The target was a pyridoxamine 5'-phosphate oxidase family protein from Micromonospora, possibly a single domain of it. The starting design was a 65-residue helical minibinder with a strongly acidic N-terminal loop, and it had no well-defined position on the target. Every structure and outcome described here was computed, and none was measured.

Target sequence: MQLSRARSIIAKSRGCVLATWRPDGSLQLNPVVPVLGDDGSVLVATRAGAYKIKNILANPRVSLCVYPPTPDDTDWAQIDGSATVDRSASATAQIVFYYERANSKKLMPATVRDLCDRGELALIRVRLESAVPE

Starting design: DDDDDEEESPEVRKLLEKFIERILKKNGFPPSRISKILKAFRNSGMPVKSFFRFISKILKKHKNH

Backbone model:
Amino acid sequence: MQLSRARSIIAKSRGCVLATWRPDGSLQLNPVVPVLGDDGSVLVATRAGAYKIKNILANPRVSLCVYPPTPDDTDWAQIDGSATVDRSASATAQIVFYYERANSKKLMPATVRDLCDRGELALIRVRLESAVPE
Amino acid sequence: DDDDDEEESPEVRKLLEKFIERILKKNGFPPSRISKILKAFRNSGMPVKSFFRFISKILKKHKNH
Repeated sequence: MQLSRARSIIAKSRGCVLATWRPDGSLQLNPVVPVLGDDGSVLVATRAGAYKIKNILANPRVSLCVYPPTPDDTDWAQIDGSATVDRSASATAQIVFYYERANSKKLMPATVRDLCDRGELALIRVRLESAVPE
Repeated sequence: DDDDDEEESPEVRKLLEKFIERILKKNGFPPSRISKILKAFRNSGMPVKSFFRFISKILKKHKNH
């Protein structure tokens, strides 16, 4: 699968599973809402203390299983990539952007900014490296 | 584990079976063991988070063997 097609699947998706690796070599799988960033990366915002954050800081290798938005859609992708974590003040605008598109949490922008100011949110940015249809 | 995770649907459960199958294959699990793991998940109706914990434990033991 071309990465351009994987990005189009991400843009219409409302959910995926993020796979991260614990330091002991075990796997953590988390359902998350993916948002396509302006640079073609995948964004996931979460609590700064989450296990997925700790896992990525120790091992940046991640995988995503991105589902179609409806049962009748057959467009899904499995994506391999590398992730970074941004907890800095410069991430606030991108975290607000994330929550505006990931409506499942329905947080107001002012609430999101306040959580960022308190250091309670972090941004995961996944650089896509390969994608497969199965 | 993480409190901002999304709820699941039956369609999501099917896709997760495929995703887990691929991860287990990449980590050297034989097809018969993969089939048993996926059948147990499908037949039990266990929550996805419980299945993820189970898979994590299996992968940890497998990598340490």

## Step 1: Asp5 to Ser

Changing the binder's Asp5 to Ser lowered computed binding. The mutation took a negative charge out of the N-terminal loop, but neither version had a reliable pose from which to read a cause. The starting sequence remained the working design.

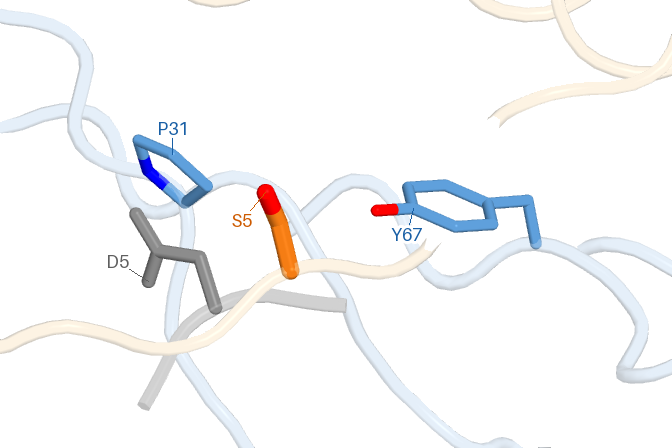
Asp5 to Ser near target Pro31 and Tyr67, with the old binder laid onto the new pose; close-ups show the old side chain in gray, the new in orange and target residues in blue. Here and below, any dashes link polar atoms that lie close in one sampled model; the text follows the consensus of the predictions, so the two can differ.

## Step 2: Asp4 to Glu

Asp4 to Glu scored below the working design and was dropped. This loop side chain kept its charge and grew by one carbon, while the binder's placement stayed uncertain.

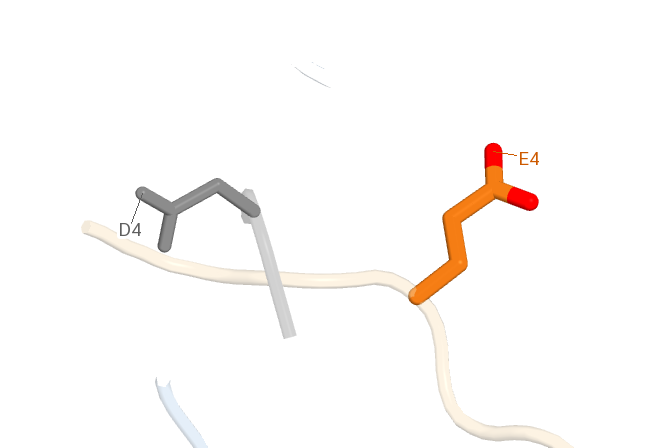
Asp4 to Glu, with the old binder laid onto the new pose and no target residue near enough to draw.

## Step 3: Leu15 to Glu

Leu15 to Glu, in the binder's first helix, was expected to hurt and was not kept. A charge replaced a hydrophobic side chain, with no dependable contacts before or after to explain the result.

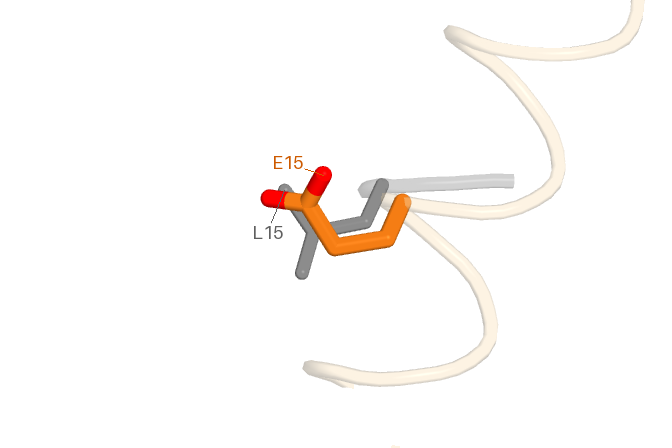
Leu15 to Glu, with the old binder laid onto the new pose and no target residue within drawing range.

## Step 4: Phe52 to Leu

Phe52 to Leu left computed binding about level. This third-helix position lost its ring but stayed hydrophobic. The binder still had no settled pose, and Phe52 was retained.

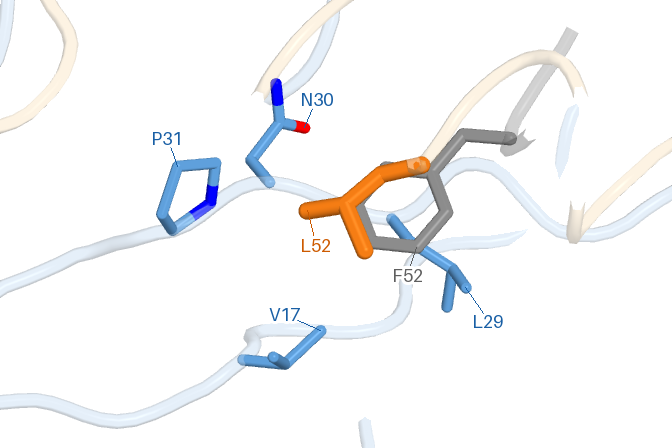
Phe52 to Leu, with target Val17, Leu29, Asn30 and Pro31.

## Step 5: Glu11 to Val and Phe19 to Asp

Together, Glu11 to Val and Phe19 to Asp came out behind in the prediction. The first helix lost a charge at one position and gained one in place of a ring at the other. Their effects could not be separated, and both were discarded.

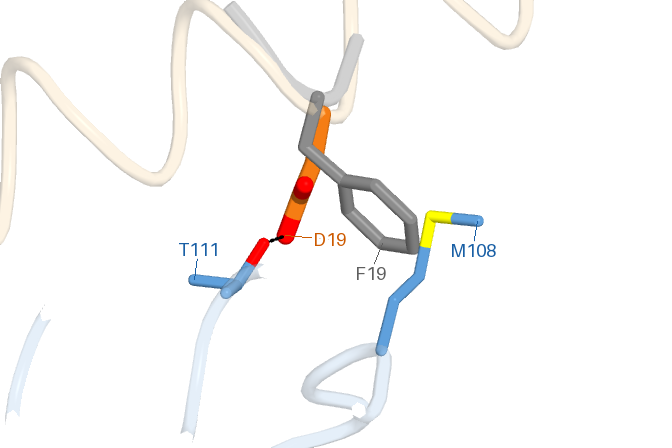
Phe19 to Asp near target Met108 and Thr111, with the old binder laid onto the new pose.

## Step 6: Asp3 to Glu and Asp5 to Glu

With Asp3 to Glu and Asp5 to Glu, computed binding went down. Lengthening these acidic loop residues left the pose unresolved, so the aspartates stayed.

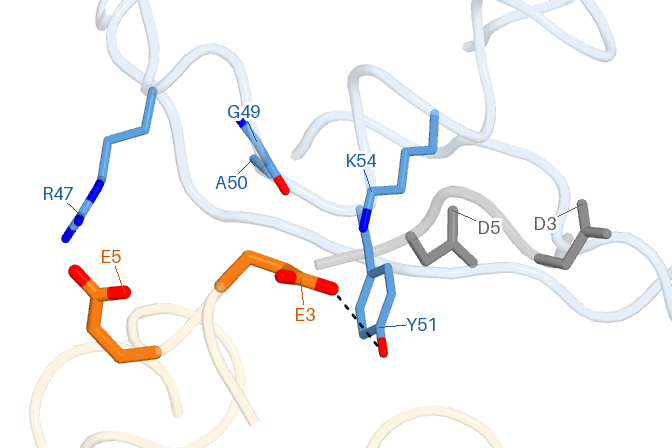
Asp3 to Glu and Asp5 to Glu near target Arg47, Ala50, Tyr51 and Lys54, with the old binder laid onto the new pose.

## Step 7: Arg22 to Glu

The binder's Arg22 to Glu scored below the working design. It reversed a charge on the first helix, but there was no trustworthy interface to interpret. Arginine was kept.

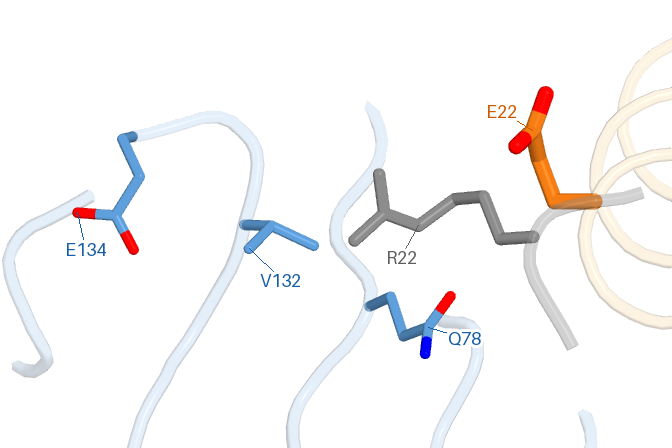
Arg22 to Glu, with target Gln78, Val132 and Glu134.

## Step 8: Asp2 to Tyr and Arg22 to Ile

Asp2 to Tyr combined with Arg22 to Ile was expected to hurt binding. The pair traded charges in the loop and first helix for more hydrophobic groups without settling the binder anywhere. Neither was carried forward.

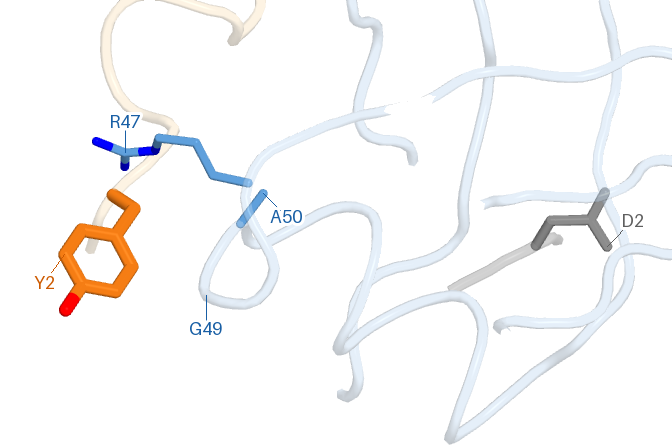
Asp2 to Tyr near target Arg47, Gly49 and Ala50, with the old binder laid onto the new pose.

## Step 9: Asp2 to Thr and Asp5 to Asn

Computed binding fell with Asp2 to Thr and Asp5 to Asn. Both made the loop less acidic while keeping it polar. The pose remained too uncertain to suggest why, and the working design was unchanged.

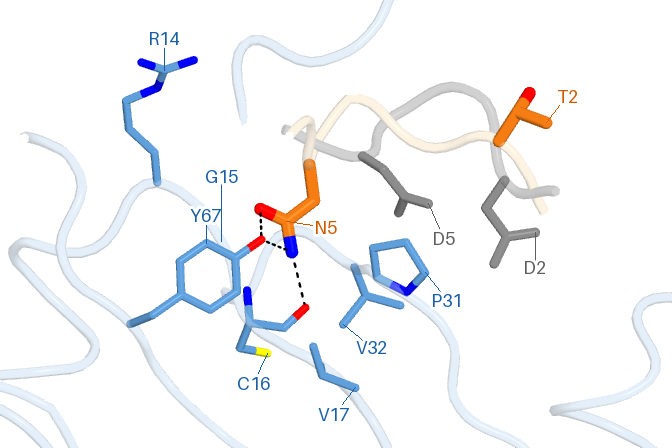
Asp2 to Thr and Asp5 to Asn near target Arg14, Val17, Pro31 and Tyr67, with the old binder laid onto the new pose.

## Step 10: Glu6 to Ile

Glu6 to Ile came out far ahead in the prediction and gave the new working design. The binder now had a well-defined pose, with Ile6 resting against the target's Pro31 and Tyr67. These rings offer a largely nonpolar surface, which suits a branched hydrocarbon better than a carboxylate that prefers water. That fit probably anchored the loop.

In this pose, the binder's first helix lay across target strands, with Phe19 against Val17 and its neighbours. The third helix reached the target around Leu27.

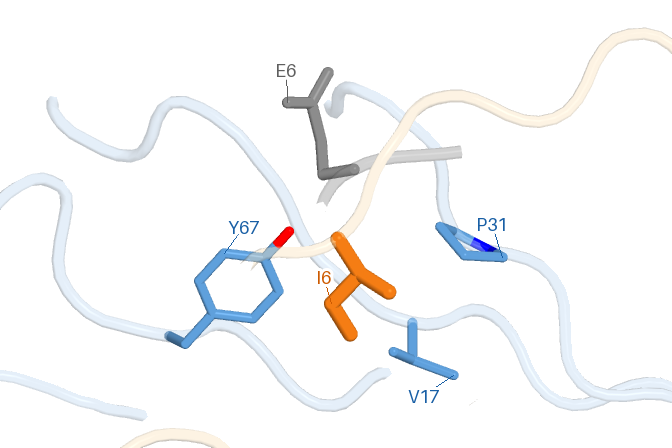
Glu6 to Ile with target Val17, Pro31 and Tyr67, the old binder laid onto the new pose.

## Step 11: Arg22 to Ala

Arg22 to Ala sent computed binding sharply down and was rejected. The binder's arginine had formed a salt bridge with target Asp80 and leaned on Val132, whereas alanine only grazed Gln78. A backbone hydrogen bond between binder Leu15 and target Gln78 also disappeared.

The position seemed to need both reach and positive charge. The earlier Glu and Ile variants were consistent with this, although they lacked reliable poses and Ile came with a second mutation.

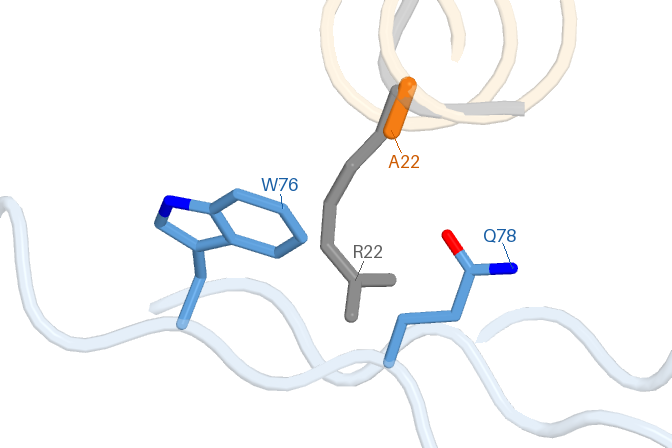
Arg22 to Ala with target Trp76 and Gln78, the old binder laid onto the new pose.

## Step 12: Phe19 to Gln and Ser56 to Ile

The pairing of Phe19 to Gln with Ser56 to Ile scored far below the working design. The binder's Phe19 had covered a mostly nonpolar patch formed by target Val17, Ala19, Ser63, Leu64, Cys65 and Gln78. Ser56, in the third helix, had hydrogen-bonded to the target's own Arg22 and the backbone of its Leu27.

The variant lost the defined pose and was set aside. Glutamine is a polar substitute for a phenyl ring, and isoleucine has no hydroxyl for hydrogen bonding, so either mutation or both could have been responsible.

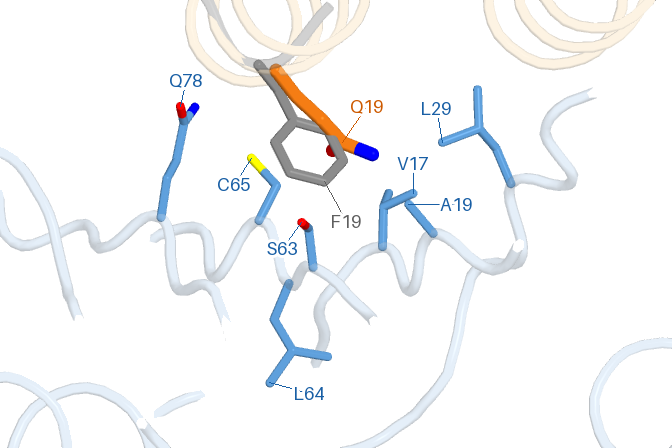
Phe19 to Gln with target Val17, Ala19, Leu29, Cys65 and Gln78, the variant laid onto the earlier design's pose.

## Step 13: Leu16 to Phe

Leu16 to Phe was expected to hurt considerably. From the first helix, leucine had sat against target Val17, but with phenylalanine the binder could no longer be placed reliably. Both are hydrophobic, so the larger, stiffer ring may have crowded the interface or the binder's own packing. Leu16 stayed.

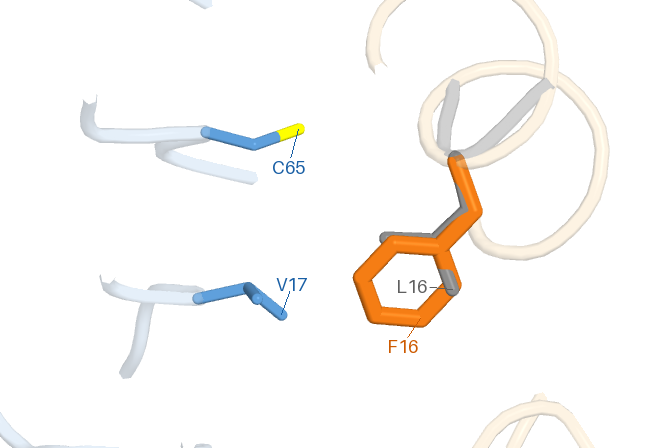
Leu16 to Phe with target Val17 and Cys65, the variant laid onto the earlier design's pose.

## Step 14: Asp3 to Asn and Ile6 to Met

Asp3 to Asn with Ile6 to Met fell far behind in the prediction. The binder's Asp3 had lain against target Asn30 and Pro31, hydrogen-bonding to Asn30 and forming a salt bridge with Lys52. Ile6 had covered Pro31 and Tyr67.

The pose became uncertain again. Asparagine lacks the charge for a salt bridge, and flexible methionine might anchor less firmly than isoleucine, but neither was tested alone. Both were dropped.

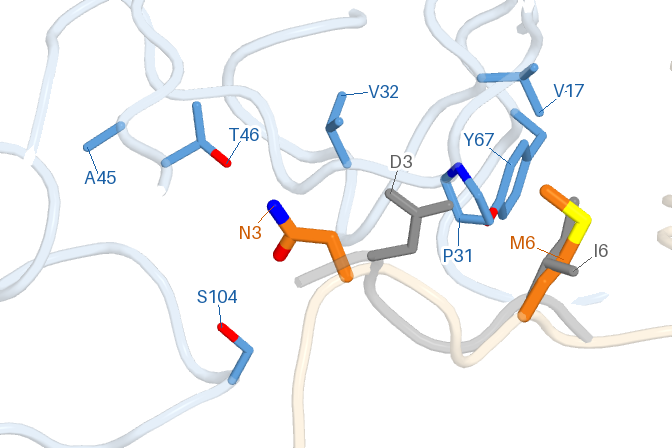
Asp3 to Asn and Ile6 to Met, with target Val17, Pro31, Val32, Tyr67 and Ser104.

## Step 15: Asp4 to Glu and Ala40 to His

Computed binding went up with Asp4 to Glu and Ala40 to His, and both entered the working design. Like aspartate, Glu4 made a backbone-to-backbone hydrogen bond with target Pro31, lay along Pro31, Val32 and Val33, and hydrogen-bonded to Ser104. It gave up a hydrogen bond to the Val33 backbone but reached Lys105 for a salt bridge. Binder position 40, in the second helix, had no consistent target contact as either residue.

The longer acid was a plausible source of the gain, though an indirect effect of His40 could not be excluded. Asp4 to Glu alone had been expected to hurt in step 2, before the binder had Ile6 or a defined pose, so its value may depend on context.

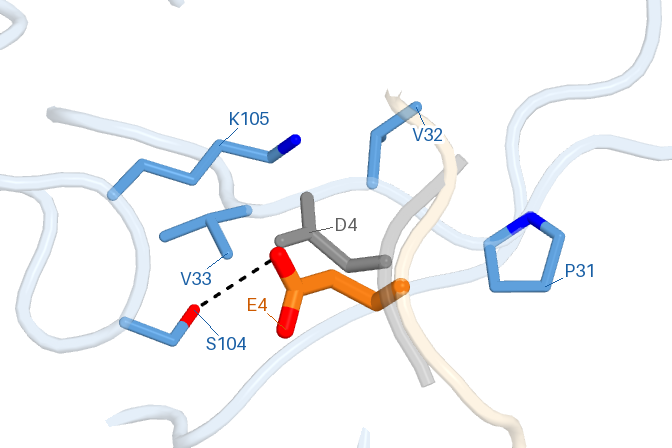
Asp4 to Glu, with target Pro31, Val32, Val33, Ser104 and Lys105.

## Step 16: Glu7 to Pro

Glu7 to Pro scored above the working design and was kept. This loop residue exchanged a salt bridge with target Arg14 for packing against Tyr67. Elsewhere, binder Phe52 gained contact with target Pro31, and binder Asp3 lost its salt bridge with target Lys52.

Proline often sits well against aromatic rings, and it restricts the backbone. It may have both extended the nonpolar contact beside Ile6 and stiffened the loop, outweighing the lost charge pairs.

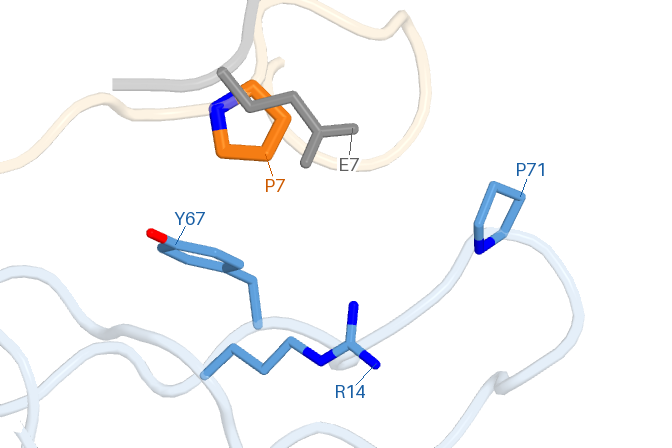
Glu7 to Pro, with target Arg14, Tyr67 and Pro71.

## The final design

The best design overall carried Glu6 to Ile, Asp4 to Glu, Ala40 to His and Glu7 to Pro. It came out far ahead of the start in the prediction, with a well-defined interface.

Final sequence: DDDEDIPESPEVRKLLEKFIERILKKNGFPPSRISKILKHFRNSGMPVKSFFRFISKILKKHKNH

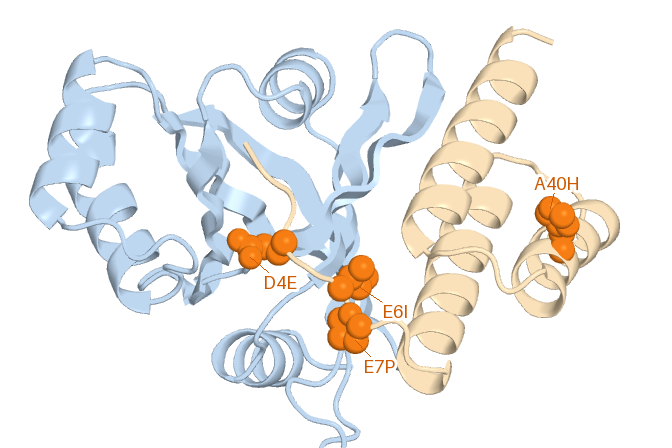
The whole final complex, with the target in pale blue, the binder in pale orange and side chains that differ from the start as orange spheres.

## What this target wants from a binder

The predictions favored compact nonpolar side chains against the target's Pro31 and Tyr67. Ile6 had the clearest support, with Pro7 beside it and binder Val12 and Leu15 also meeting Tyr67. Ahead of these, the modelled loop used acids: Asp1 paired with target Lys52, Asp3 bonded to Asn30, and Glu4 to Ser104 and the Pro31 backbone. The Lys105 salt bridge was not among the final contacts, so it looked less dependable.

Along the first helix, the predictions favored aromatic Phe19 over the patch around target Val17 and Cys65, leucine at position 16, and a long, positive Arg22 facing target Asp80, which binder Lys26 also reached. The third helix added nonpolar Phe52 against target Val17, Leu29 and Pro31, Leu59 against Trp21 and Leu27, and a small hydrogen-bonding Ser56. Support for Phe19 and Ser56 came from contacts and paired mutations, while Phe52 was never varied in a defined pose and Leu59 was never varied at all.

The predictions argued against glutamate at binder position 6, a bulky ring at 16, and shortening or reversing the positive side chain at 22. They also disfavored making position 19 polar while removing the hydroxyl at 56, and neutralizing Asp3 while replacing Ile6.